Editing an antibody against a DUF2188 domain-containing protein

The target, from a Patescibacteria bacterium: MKKRRINLKNTPKVKEYNRALRIGSKIQHVVQHNGAWAVKRSGASKATGVYNKQDRAINKAIKIAKNYGTSVIVHGRDGKIRDIKRP

The starting antibody Fv: VH: EVQLQQSGADLVKPGASVKLSCTASGFTFTYRFMHWVKQRPEQGLEWIGRILPKYNFTKYDPKFQGKATITTDTSSNTAYLQLSSLTSEDTAVYYCASSDLINLYAMDYWGQGTSVTVSS VL: DIQMTQSPASLSASVGETVTITCRASGNIDGWLAWYQQKQGKSPQLLVYSASNLADGVPSRFSGSGSGTQYSLKINSLQPEDFGSYYCQHGDSSSFTFGGGTKLEIK

Structure prediction before any mutation:
């Protein structure tokens, strides 16, 4: 079966929309999870991993974010953002 | 087209406060930092602070803590910089700028600047 | 805290020349450095991010390089529109610093 492609104009609005989608889908979060620390993409239902210490979760999230060229959002136990880290 | 449009010039008296605005068009604030930068000729560019509007997450340079307050109104795609207790040292051009969450610290969009003059 | 030392503070050059501006960090910044151009009376514009990546729409005569504490912006074959001020900038979670700037003037 041949693929069909529709060429979209590469306008400033389309470029910003695609950037927002890439950022939103691949940003890594470190969140508290049942007394431990989970690593998740934005909006994901499943954790990539769960760790007993926050530092380990942060290190894993940084490795994943480096692979995708994105960032890590670190949440506190209260759910509020405490830090944003780069790979 | 992507633009950051800043409010007009202000002439203010010492001791007063001023609130500057920066409105984005052509993109949303959701996954972008909004930064504020001060420019005086003898000191070049100085970073004041930033906000991530989606999470109301702010960070300031220590020099501007207590001086500057950064807020947003996401319904109008507008960021604000409030400067309090103005002195002649606050006379400058103030820029807003934006960066995405991939390269947190490289500002790819800039406003046109707002001149603030504090005169006694 | 990271300090950025930019040199030279001013530079005179002719159209067609190649110039290099340098920026030294007080500690390792792992390539987290940007370059900006500011023309007189205008806002800054991003030229280079992550030390060596050209921003969209920036001519290929601009290039950034460096690692560790030492970084450079090179402008090949200067054009009339290239004259103005240039700033390096580093940022991380603990500090955010611009270099002192370089004024590039027509000779």
């Amino acid at each position: 079966m041949k693929k069909r492609r529709i060429n979209l104009k590469n306008t400033p609005k389309v470029k910003e929309y695609n950037r927002a989608l890439r950022i939103g889908s691949k940003i890594q979060h470190v969140v508290q999870h049942n007394g431990a620390w989970a690593v998740k993409r934005s909006g994901a239902s499943k954790a990539t991993g769960v760790y007993n210490k926050q530092d380990r979760a942060i290190n894993k999230a940084i490795k994943i974010a480096k692979n995708y060229g994105t960032s890590v959002i670190v949440h506190g136990r209260d759910g509020k953002i405490r830090d944003i880290k780069r790979p | 087209e992507v633009q950051l449009q800043q409010s007009g010039a202000d002439l203010v008296k010492p001791g007063a406060s001023v609130k500057l605005s920066c409105t984005a068009s052509g993109f949303t604030f959701t996954y972008r930092f909004m930064h504020w930068v001060k420019q005086r000729p003898e000191q070049g560019l100085e970073w004041i602070g930033r906000i991530l509007p989606k999470y109301n997450f702010t960070k300031y340079d220590p020099k501007f803590q207590g001086k500057a307050t950064i807020t947003t109104d996401t319904s109008s795609n507008t960021a604000y910089l409030q400067l309090s207790s103005l002195t002649s040292e606050d006379t400058a051009v103030y820029y807003c700028a934006s960066s995405d969450l991939i390269n947190l610290y490289a500002m790819d969009y800039w406003g046109q600047g707002t001149s603030v003059t504090v005169s006694s | 805290d990271i300090q950025m030392t930019q040199s030279p503070a001013s530079l005179s050059a002719s159209v067609g020349e190649t110039v290099t501006i340098t920026c030294r960090a007080s500690g390792n910044i792992d390539g987290w450095l940007a370059w900006y151009q500011q023309k007189q009376g205008k806002s800054p514009q991003l030229l280079v991010y992550s030390a060596s990546n050209l921003a969209d729409g920036v001519p290929s005569r601009f290039s950034g390089s460096g690692s560790g504490t030492q970084y450079s912006l090179k402008i090949n074959s200067l054009q009339p529109e290239d004259f103005g001020s240039y700033y390096c900038q580093h940022g991380d979670s603990s500090s955010f610093t611009f270099g002192g700037g370089t004024k590039l003037e027509i000779k």

The site spans a helical stretch of the target from Pro12 to Gly24, strand residues including His29, Ile73 and Asp83 to Lys85, and loop residues such as Ile27, Ser71, Ile81 and Arg86. Antibody residues are labelled heavy or light and numbered sequentially along each chain. All structures, and all verdicts on binding, are computed rather than measured. The starting design, our first lead, has no reliably modelled pose.

Trial 1. Problem: What follows from heavy p.Phe27Asp in CDR-H1 and light p.Trp32Tyr in CDR-L1?

Solution: Computed binding goes down, so the starting design stays. One aromatic ring gives way to a charge and another shrinks, but neither design docks convincingly, so contacts cannot explain the drop.

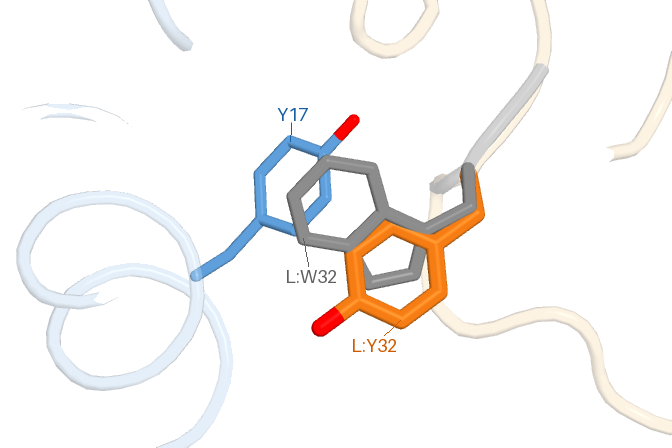
Light p.Trp32Tyr with target Tyr17, the old binder overlaid on the new pose; old side chains are gray, new ones orange and target residues blue. Each close-up shows one of several predicted models, with close polar atoms joined by dashes; the text follows the consensus of the predictions, so the two can differ.

Trial 2. Problem: How do heavy p.Thr28Val (CDR-H1), heavy p.Ile102Thr (CDR-H3) and light p.Ser50Asp (CDR-L2) fare?

Solution: Computed binding goes up, and this becomes the current lead. A credible pose emerges. Heavy Val28 rests against target Tyr17 and Ala20, while heavy Thr102 hydrogen-bonds to target Arg19 and contacts Ile23 and Gly69. Light Asp50 forms a salt bridge with target Arg86. Each suits its surroundings, though their shares of the gain are unknown.

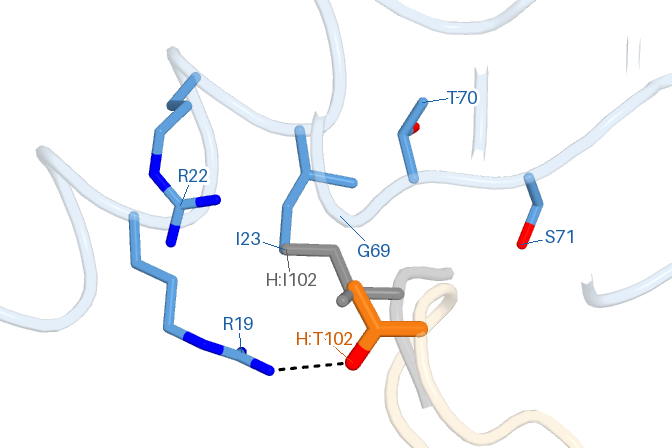
Heavy p.Ile102Thr with target Arg19, Ile23 and Gly69.

Trial 3. Problem: What about heavy p.Gly26Tyr in CDR-H1, with heavy p.Leu101Phe and p.Asn103Arg in CDR-H3?

Solution: Computed binding falls sharply, and no dependable pose remains. In the current lead, heavy Gly26 grazes target Lys13 and Glu16, heavy Leu101 lies against target Ile23 and Ile27, and heavy Asn103 hydrogen-bonds to target Arg86. The added rings may crowd the site, and the new arginine may repel Arg86.

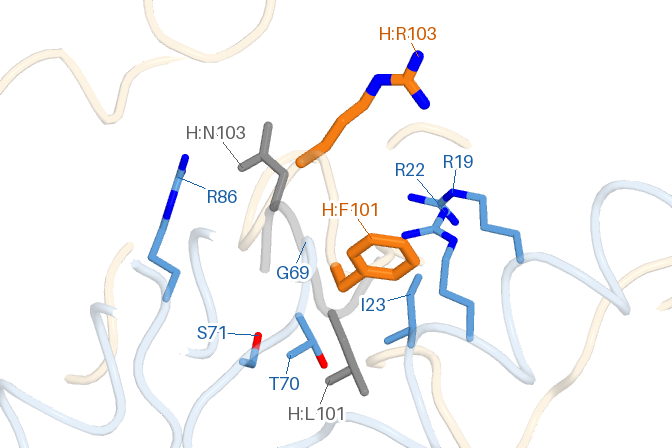
Heavy p.Leu101Phe and p.Asn103Arg overlaid on the earlier pose, with target Ile23, Ser71 and Arg86.

Trial 4. Problem: Where do heavy p.Phe57Asn (CDR-H2) and p.Tyr109Phe (CDR-H3) take the design?

Solution: Up goes computed binding, and both edits are kept. Heavy Phe57 covers target Ile81, Arg82 and Ile84, whereas Asn57 meets only Ile81. Heavy Phe109 brushes target Glu16, where the tyrosine has no consistent contact. Light Ser93 gains packing and a hydrogen bond to target Ile84, and heavy Asn103 now bonds to target Arg86 through its own backbone. Heavy Leu52 and Leu101 lose some packing. The smaller residue 57 may let the light chain settle closer.

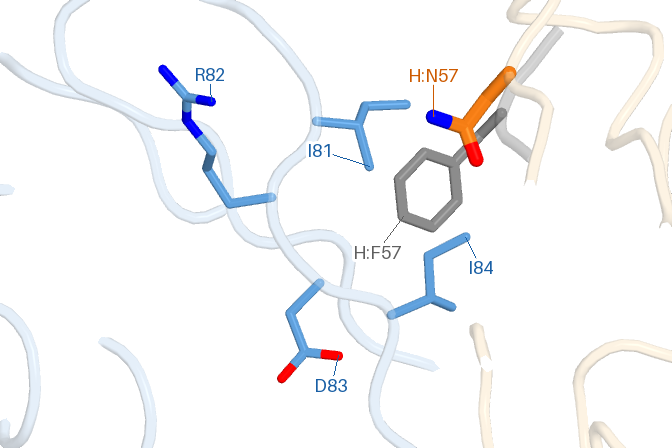
Heavy p.Phe57Asn with target Ile81, Arg82 and Ile84.

Trial 5. Problem: What happens with heavy p.Tyr31Ser (CDR-H1) and light p.Ser93Phe (CDR-L3)?

Solution: There is a large drop in computed binding, and docking turns uncertain. The current lead sets heavy Tyr31 against target Gly24 and Ile27, and light Ser93 hydrogen-bonds to target Asp83 and the Ile84 backbone. Serine offers little packing surface at the first position, and phenylalanine has no hydroxyl for the second.

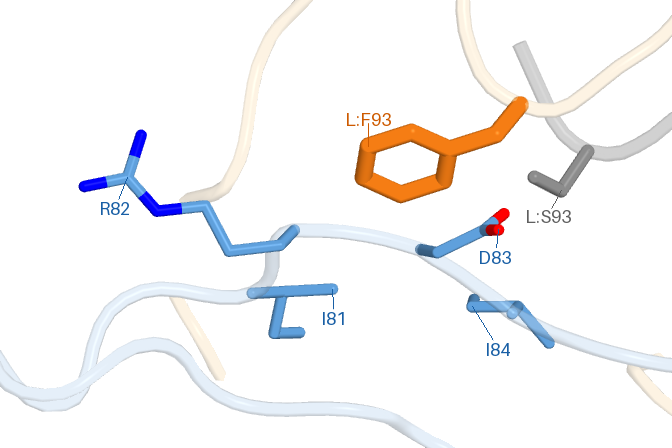
Light p.Ser93Phe with target Asp83 and Ile84.

Trial 6. Problem: How does CDR-H1 respond to heavy p.Phe27Asn and p.Phe33Val?

Solution: Computed binding goes far down. Heavy residue 27 moves from target Glu16 to Tyr17, and heavy Val33 loses the phenylalanine's contact with target Ile84. Heavy Tyr31 also leaves target Ile27, and heavy Asn103 loses its bond to target Arg86. New packing by heavy Leu52, Leu101 and Thr102 apparently cannot compensate.

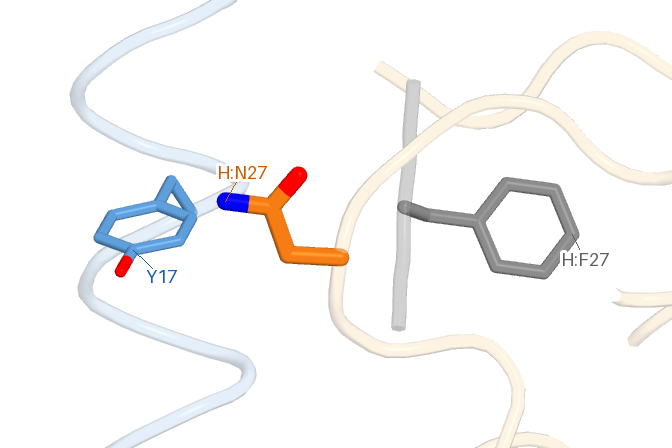
Heavy p.Phe27Asn with target Tyr17, the old binder overlaid on the new pose.

Trial 7. Problem: What comes of heavy p.Thr30Ala (CDR-H1) and p.Thr58Ile (CDR-H2)?

Solution: Computed binding rises, and the pair joins the current lead. Both edits remove a hydroxyl, but neither position consistently touches the target before or after, so contacts leave the gain unexplained.

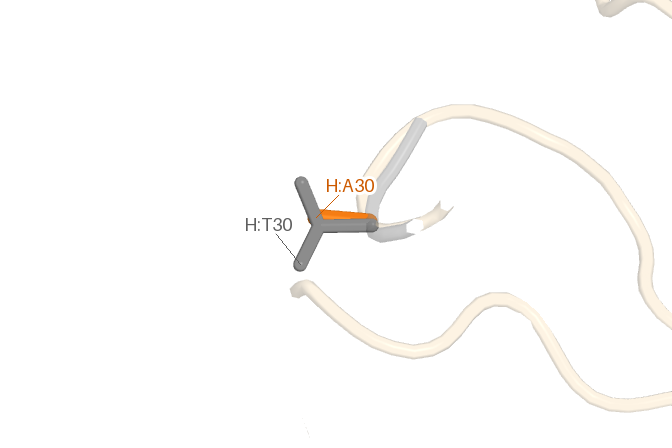
Heavy p.Thr30Ala, with no target residue near enough to draw.

Trial 8. Problem: And heavy p.Phe33Pro (CDR-H1) with p.Phe109Ser (CDR-H3)?

Solution: The pair sends computed binding steeply down and leaves the pose unresolved. Heavy Phe33 in the current lead leans on target Ile84, while heavy Phe109 only skims target Glu16. Like valine earlier, proline may be too short to reach Ile84, and it also constrains the backbone.

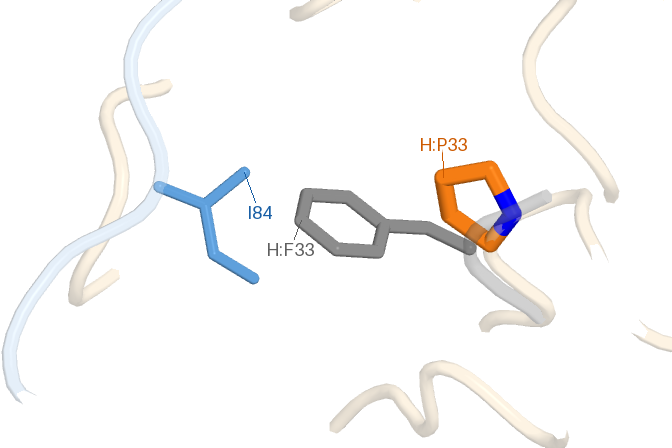
Heavy p.Phe33Pro overlaid on the earlier pose, with target Ile84.

Trial 9. Problem: What do heavy p.Phe27Leu (CDR-H1) and p.Leu104Glu (CDR-H3) do?

Solution: Computed binding goes down heavily. Heavy Leu104 nestles against target Ile84, Lys85 and Arg86, but glutamate just grazes Ile84, and heavy Leu27 loses a faint contact with target Glu16. The pose shifts, adding packing on target Ile27 and a hydrogen bond to Arg86, but breaking the heavy Arg32 salt bridge to target Glu16 and the heavy Thr102 bond to target Arg19. Despite the positive charges nearby, position 104 seems to need nonpolar packing.

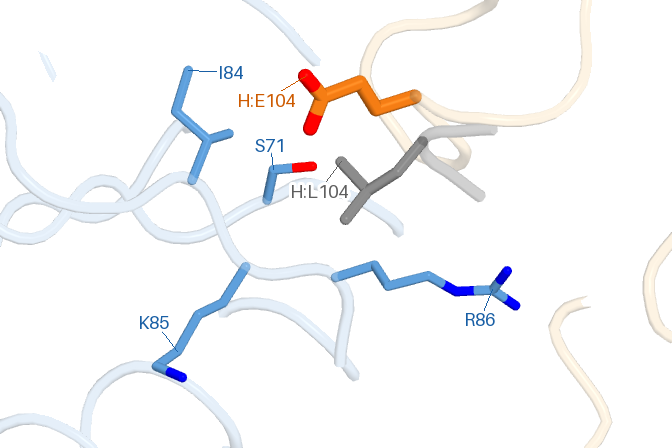
Heavy p.Leu104Glu with target Ile84, Lys85 and Arg86.

Trial 10. Problem: How does CDR-H2 take heavy p.Leu52Trp and p.Asn57Arg?

Solution: Much lower computed binding results, with no trustworthy pose. Heavy Leu52 lightly touches target Ile73 and Ile84 in the current lead, and heavy Asn57 meets target Ile81. Tryptophan may not fit, and arginine brings charge to an already basic target.

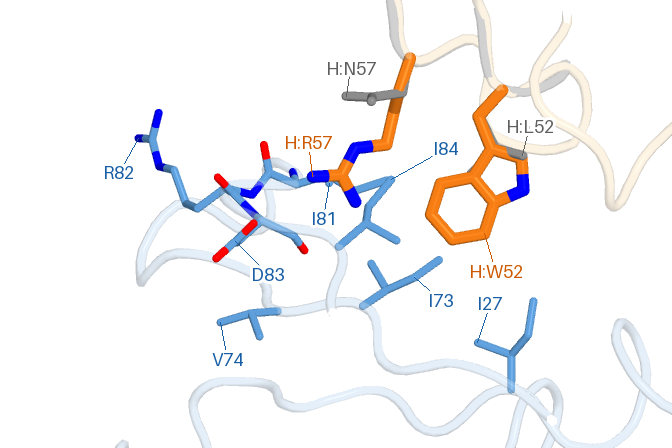
Heavy p.Leu52Trp and p.Asn57Arg overlaid on the earlier pose, with target Ile73, Ile81 and Ile84.

Trial 11. Problem: What if aromatics are exchanged, through heavy p.Tyr55Trp (CDR-H2) and light p.Trp32Tyr?

Solution: Computed binding plunges, and the model cannot place the antibody reliably. Heavy Tyr55 hydrogen-bonds to target His29 and fits against His29, Ile73 and Ile81, while light Trp32 lies on target Arg86. The edits remove that hydroxyl and shrink the ring facing the arginine, and either could matter.

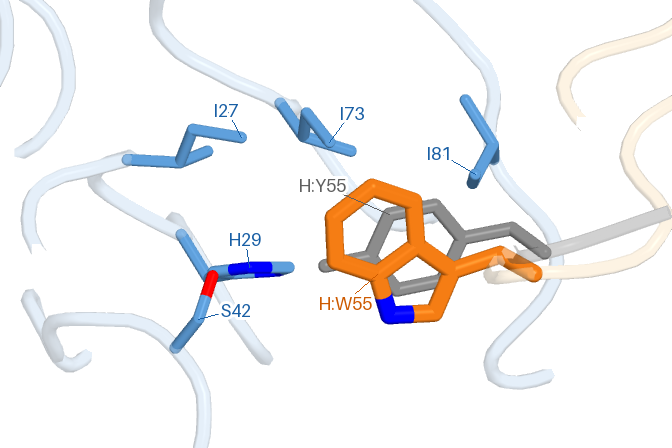
Heavy p.Tyr55Trp with target His29, Ile73 and Ile81.

Trial 12. Problem: What is the effect of heavy p.Phe27Lys and p.Tyr31Phe (CDR-H1) with p.Leu101Gln (CDR-H3)?

Solution: Computed binding drops a long way, and the pose becomes doubtful. Heavy Phe31 keeps a ring for target Gly24 and Ile27, and heavy Gln101 could in principle keep the leucine's backbone bond to target Ser71. Heavy Lys27 replaces a ring that brushes target Glu16. These contacts point to no clear cause.

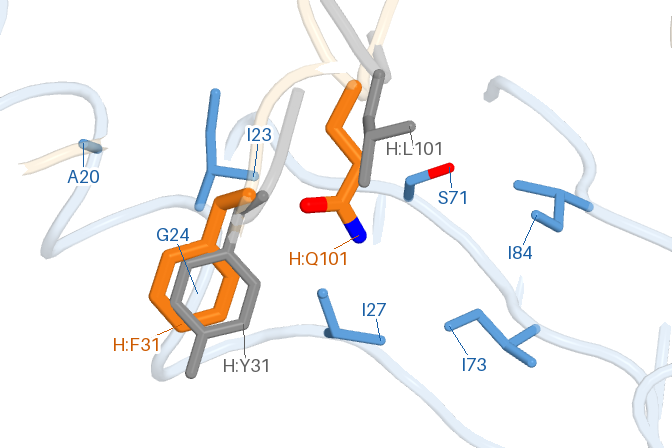
Heavy p.Tyr31Phe and p.Leu101Gln overlaid on the earlier pose, with target Gly24, Ile27 and Ser71.

Trial 13. Problem: How do heavy p.Leu52Phe (CDR-H2) and p.Asn103Val (CDR-H3) perform?

Solution: A steep fall in computed binding comes with an unsettled pose. As with tryptophan, a ring at heavy 52 may crowd target Ile73 and Ile84. Branched valine might also distort the backbone through which heavy Asn103 bonds to target Arg86.

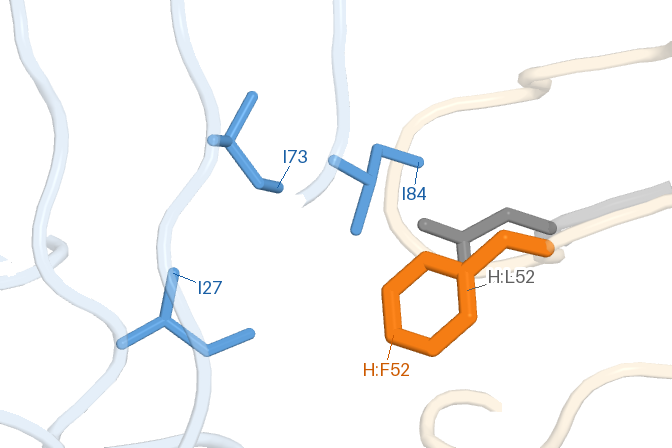
Heavy p.Leu52Phe overlaid on the earlier pose, with target Ile73 and Ile84.

Trial 14. Problem: What follows heavy p.Asn57Ile (CDR-H2) and light p.Ser93Ala (CDR-L3)?

Solution: Computed binding ends up far lower, without a convincing pose. Isoleucine looks compatible with target Ile81, the neighbour of heavy Asn57. Alanine, however, lacks the hydroxyl that light Ser93 offers target Asp83 and Ile84. Phenylalanine lacks it too, which suggests it matters, though neither edit is tested alone.

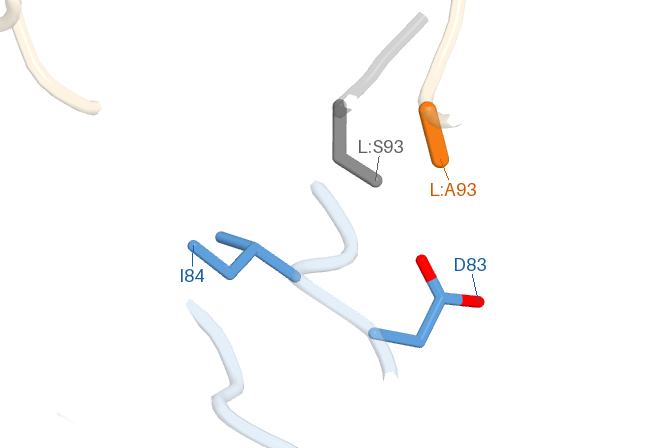
Light p.Ser93Ala overlaid on the earlier pose, with target Asp83 and Ile84.

Trial 15. Problem: What about heavy p.Tyr31His (CDR-H1) and p.Leu104Phe (CDR-H3)?

Solution: Down goes computed binding, by a wide margin, and docking is unclear. Histidine is smaller and more polar than the tyrosine covering target Gly24 and Ile27. Phenylalanine is nonpolar, but may be the wrong shape for the leucine's place against target Ile84 to Arg86.

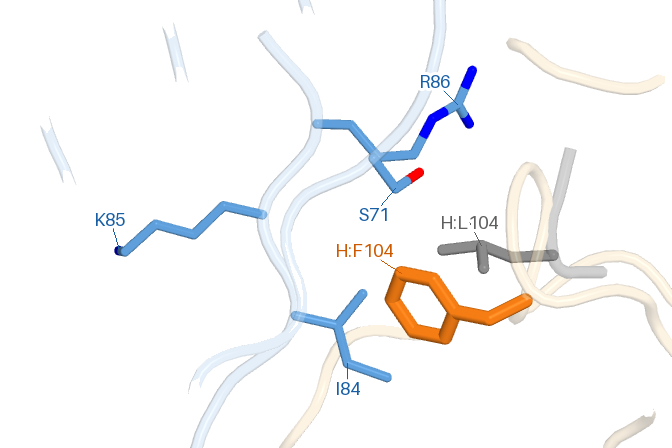
Heavy p.Leu104Phe with target Ile84, Lys85 and Arg86.

Trial 16. Problem: Where do heavy p.Gly26Phe (CDR-H1) and p.Tyr55Ile (CDR-H2) lead?

Solution: Computed binding sinks markedly, and no firm pose is found. A ring again replaces flexible heavy Gly26 near target Lys13 and Glu16, perhaps straining the loop. Heavy Ile55 cannot supply the tyrosine's hydrogen bond to target His29.

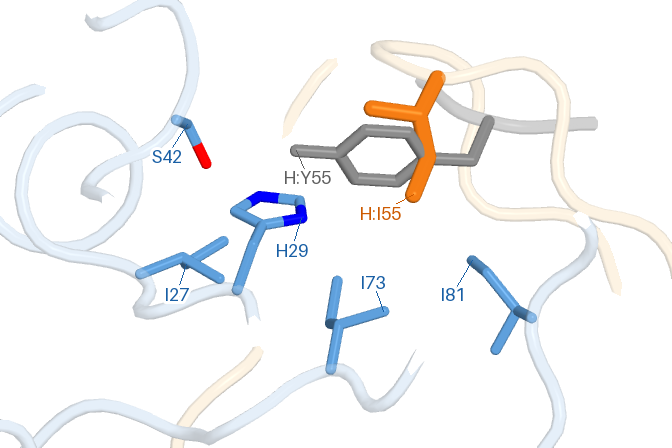
Heavy p.Tyr55Ile with target His29, Ile73 and Ile81.

Trial 17. Problem: What happens with heavy p.Leu104Tyr (CDR-H3) and light p.Asp56Thr (CDR-L2)?

Solution: Computed binding goes well down, and the pose is again uncertain. Light Asp56 has no lasting target contact in the current lead, so suspicion falls on heavy 104, where another ring may fit poorly against target Ile84 to Arg86.

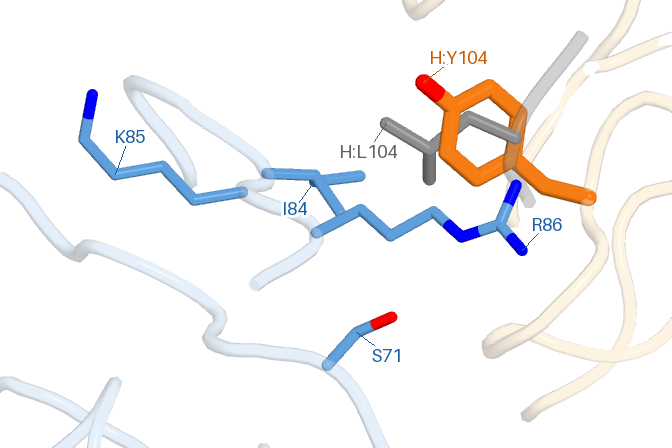
Heavy p.Leu104Tyr with target Ile84, Lys85 and Arg86.

Trial 18. Problem: How do heavy p.Arg32Tyr (CDR-H1), p.Tyr55Thr (CDR-H2) and p.Thr102Val (CDR-H3) fare?

Solution: Computed binding suffers a large fall, leaving no reliable pose. Heavy Tyr32 lacks the charge for the salt bridge to target Glu16, and heavy Thr55 is probably too short to reach target His29. Heavy Val102 keeps threonine's shape but drops the hydroxyl facing target Arg19.

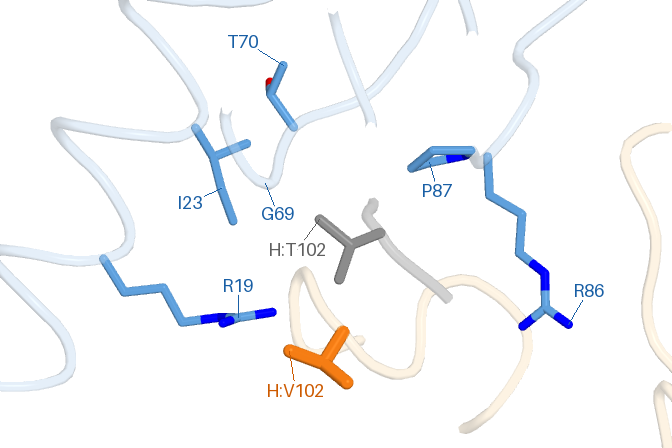
Heavy p.Thr102Val overlaid on the earlier pose, with target Arg19, Ile23 and Thr70.

The best design comes from trial 7 and carries the edits of trials 2, 4 and 7. Its computed binding is far above the start, and its interface is modelled with moderate confidence.

Its sequence: VH: EVQLQQSGADLVKPGASVKLSCTASGFVFAYRFMHWVKQRPEQGLEWIGRILPKYNNIKYDPKFQGKATITTDTSSNTAYLQLSSLTSEDTAVYYCASSDLTNLYAMDFWGQGTSVTVSS VL: DIQMTQSPASLSASVGETVTITCRASGNIDGWLAWYQQKQGKSPQLLVYDASNLADGVPSRFSGSGSGTQYSLKINSLQPEDFGSYYCQHGDSSSFTFGGGTKLEIK

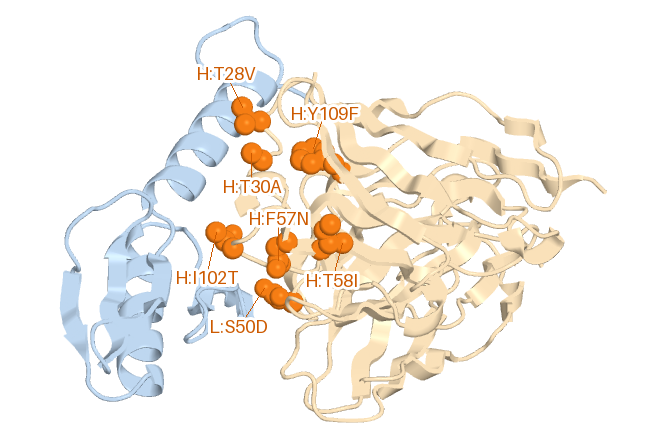
The final complex, with the target pale blue, the binder pale orange and side chains that differ from the start as orange spheres.

What does this target want? Along the helix, the predictions favor nonpolar heavy Val28 against target Tyr17 and Ala20, and heavy Tyr31 over target Gly24 and Ile27. They pair positive heavy Arg32 with target Glu16, and acidic heavy Asp100 and the hydroxyl of heavy Thr102 with target Arg19.

Across the strands and loops, they favor heavy Tyr55 at target His29, compact heavy Asn57 at target Ile81, and heavy Phe33 and Leu104 around target Ile84. Light Ser93 supplies a small hydrogen-bonding side chain at target Asp83. Target Arg86 is met by acidic light Asp50, aromatic light Trp32 and the heavy Asn103 backbone.

The predictions disfavor rings at heavy 26, 52 and 104, charge at heavy 104, replacing heavy Phe27 or Phe33, and removing the polar partners above. Since every trial combines edits, these preferences remain inferences.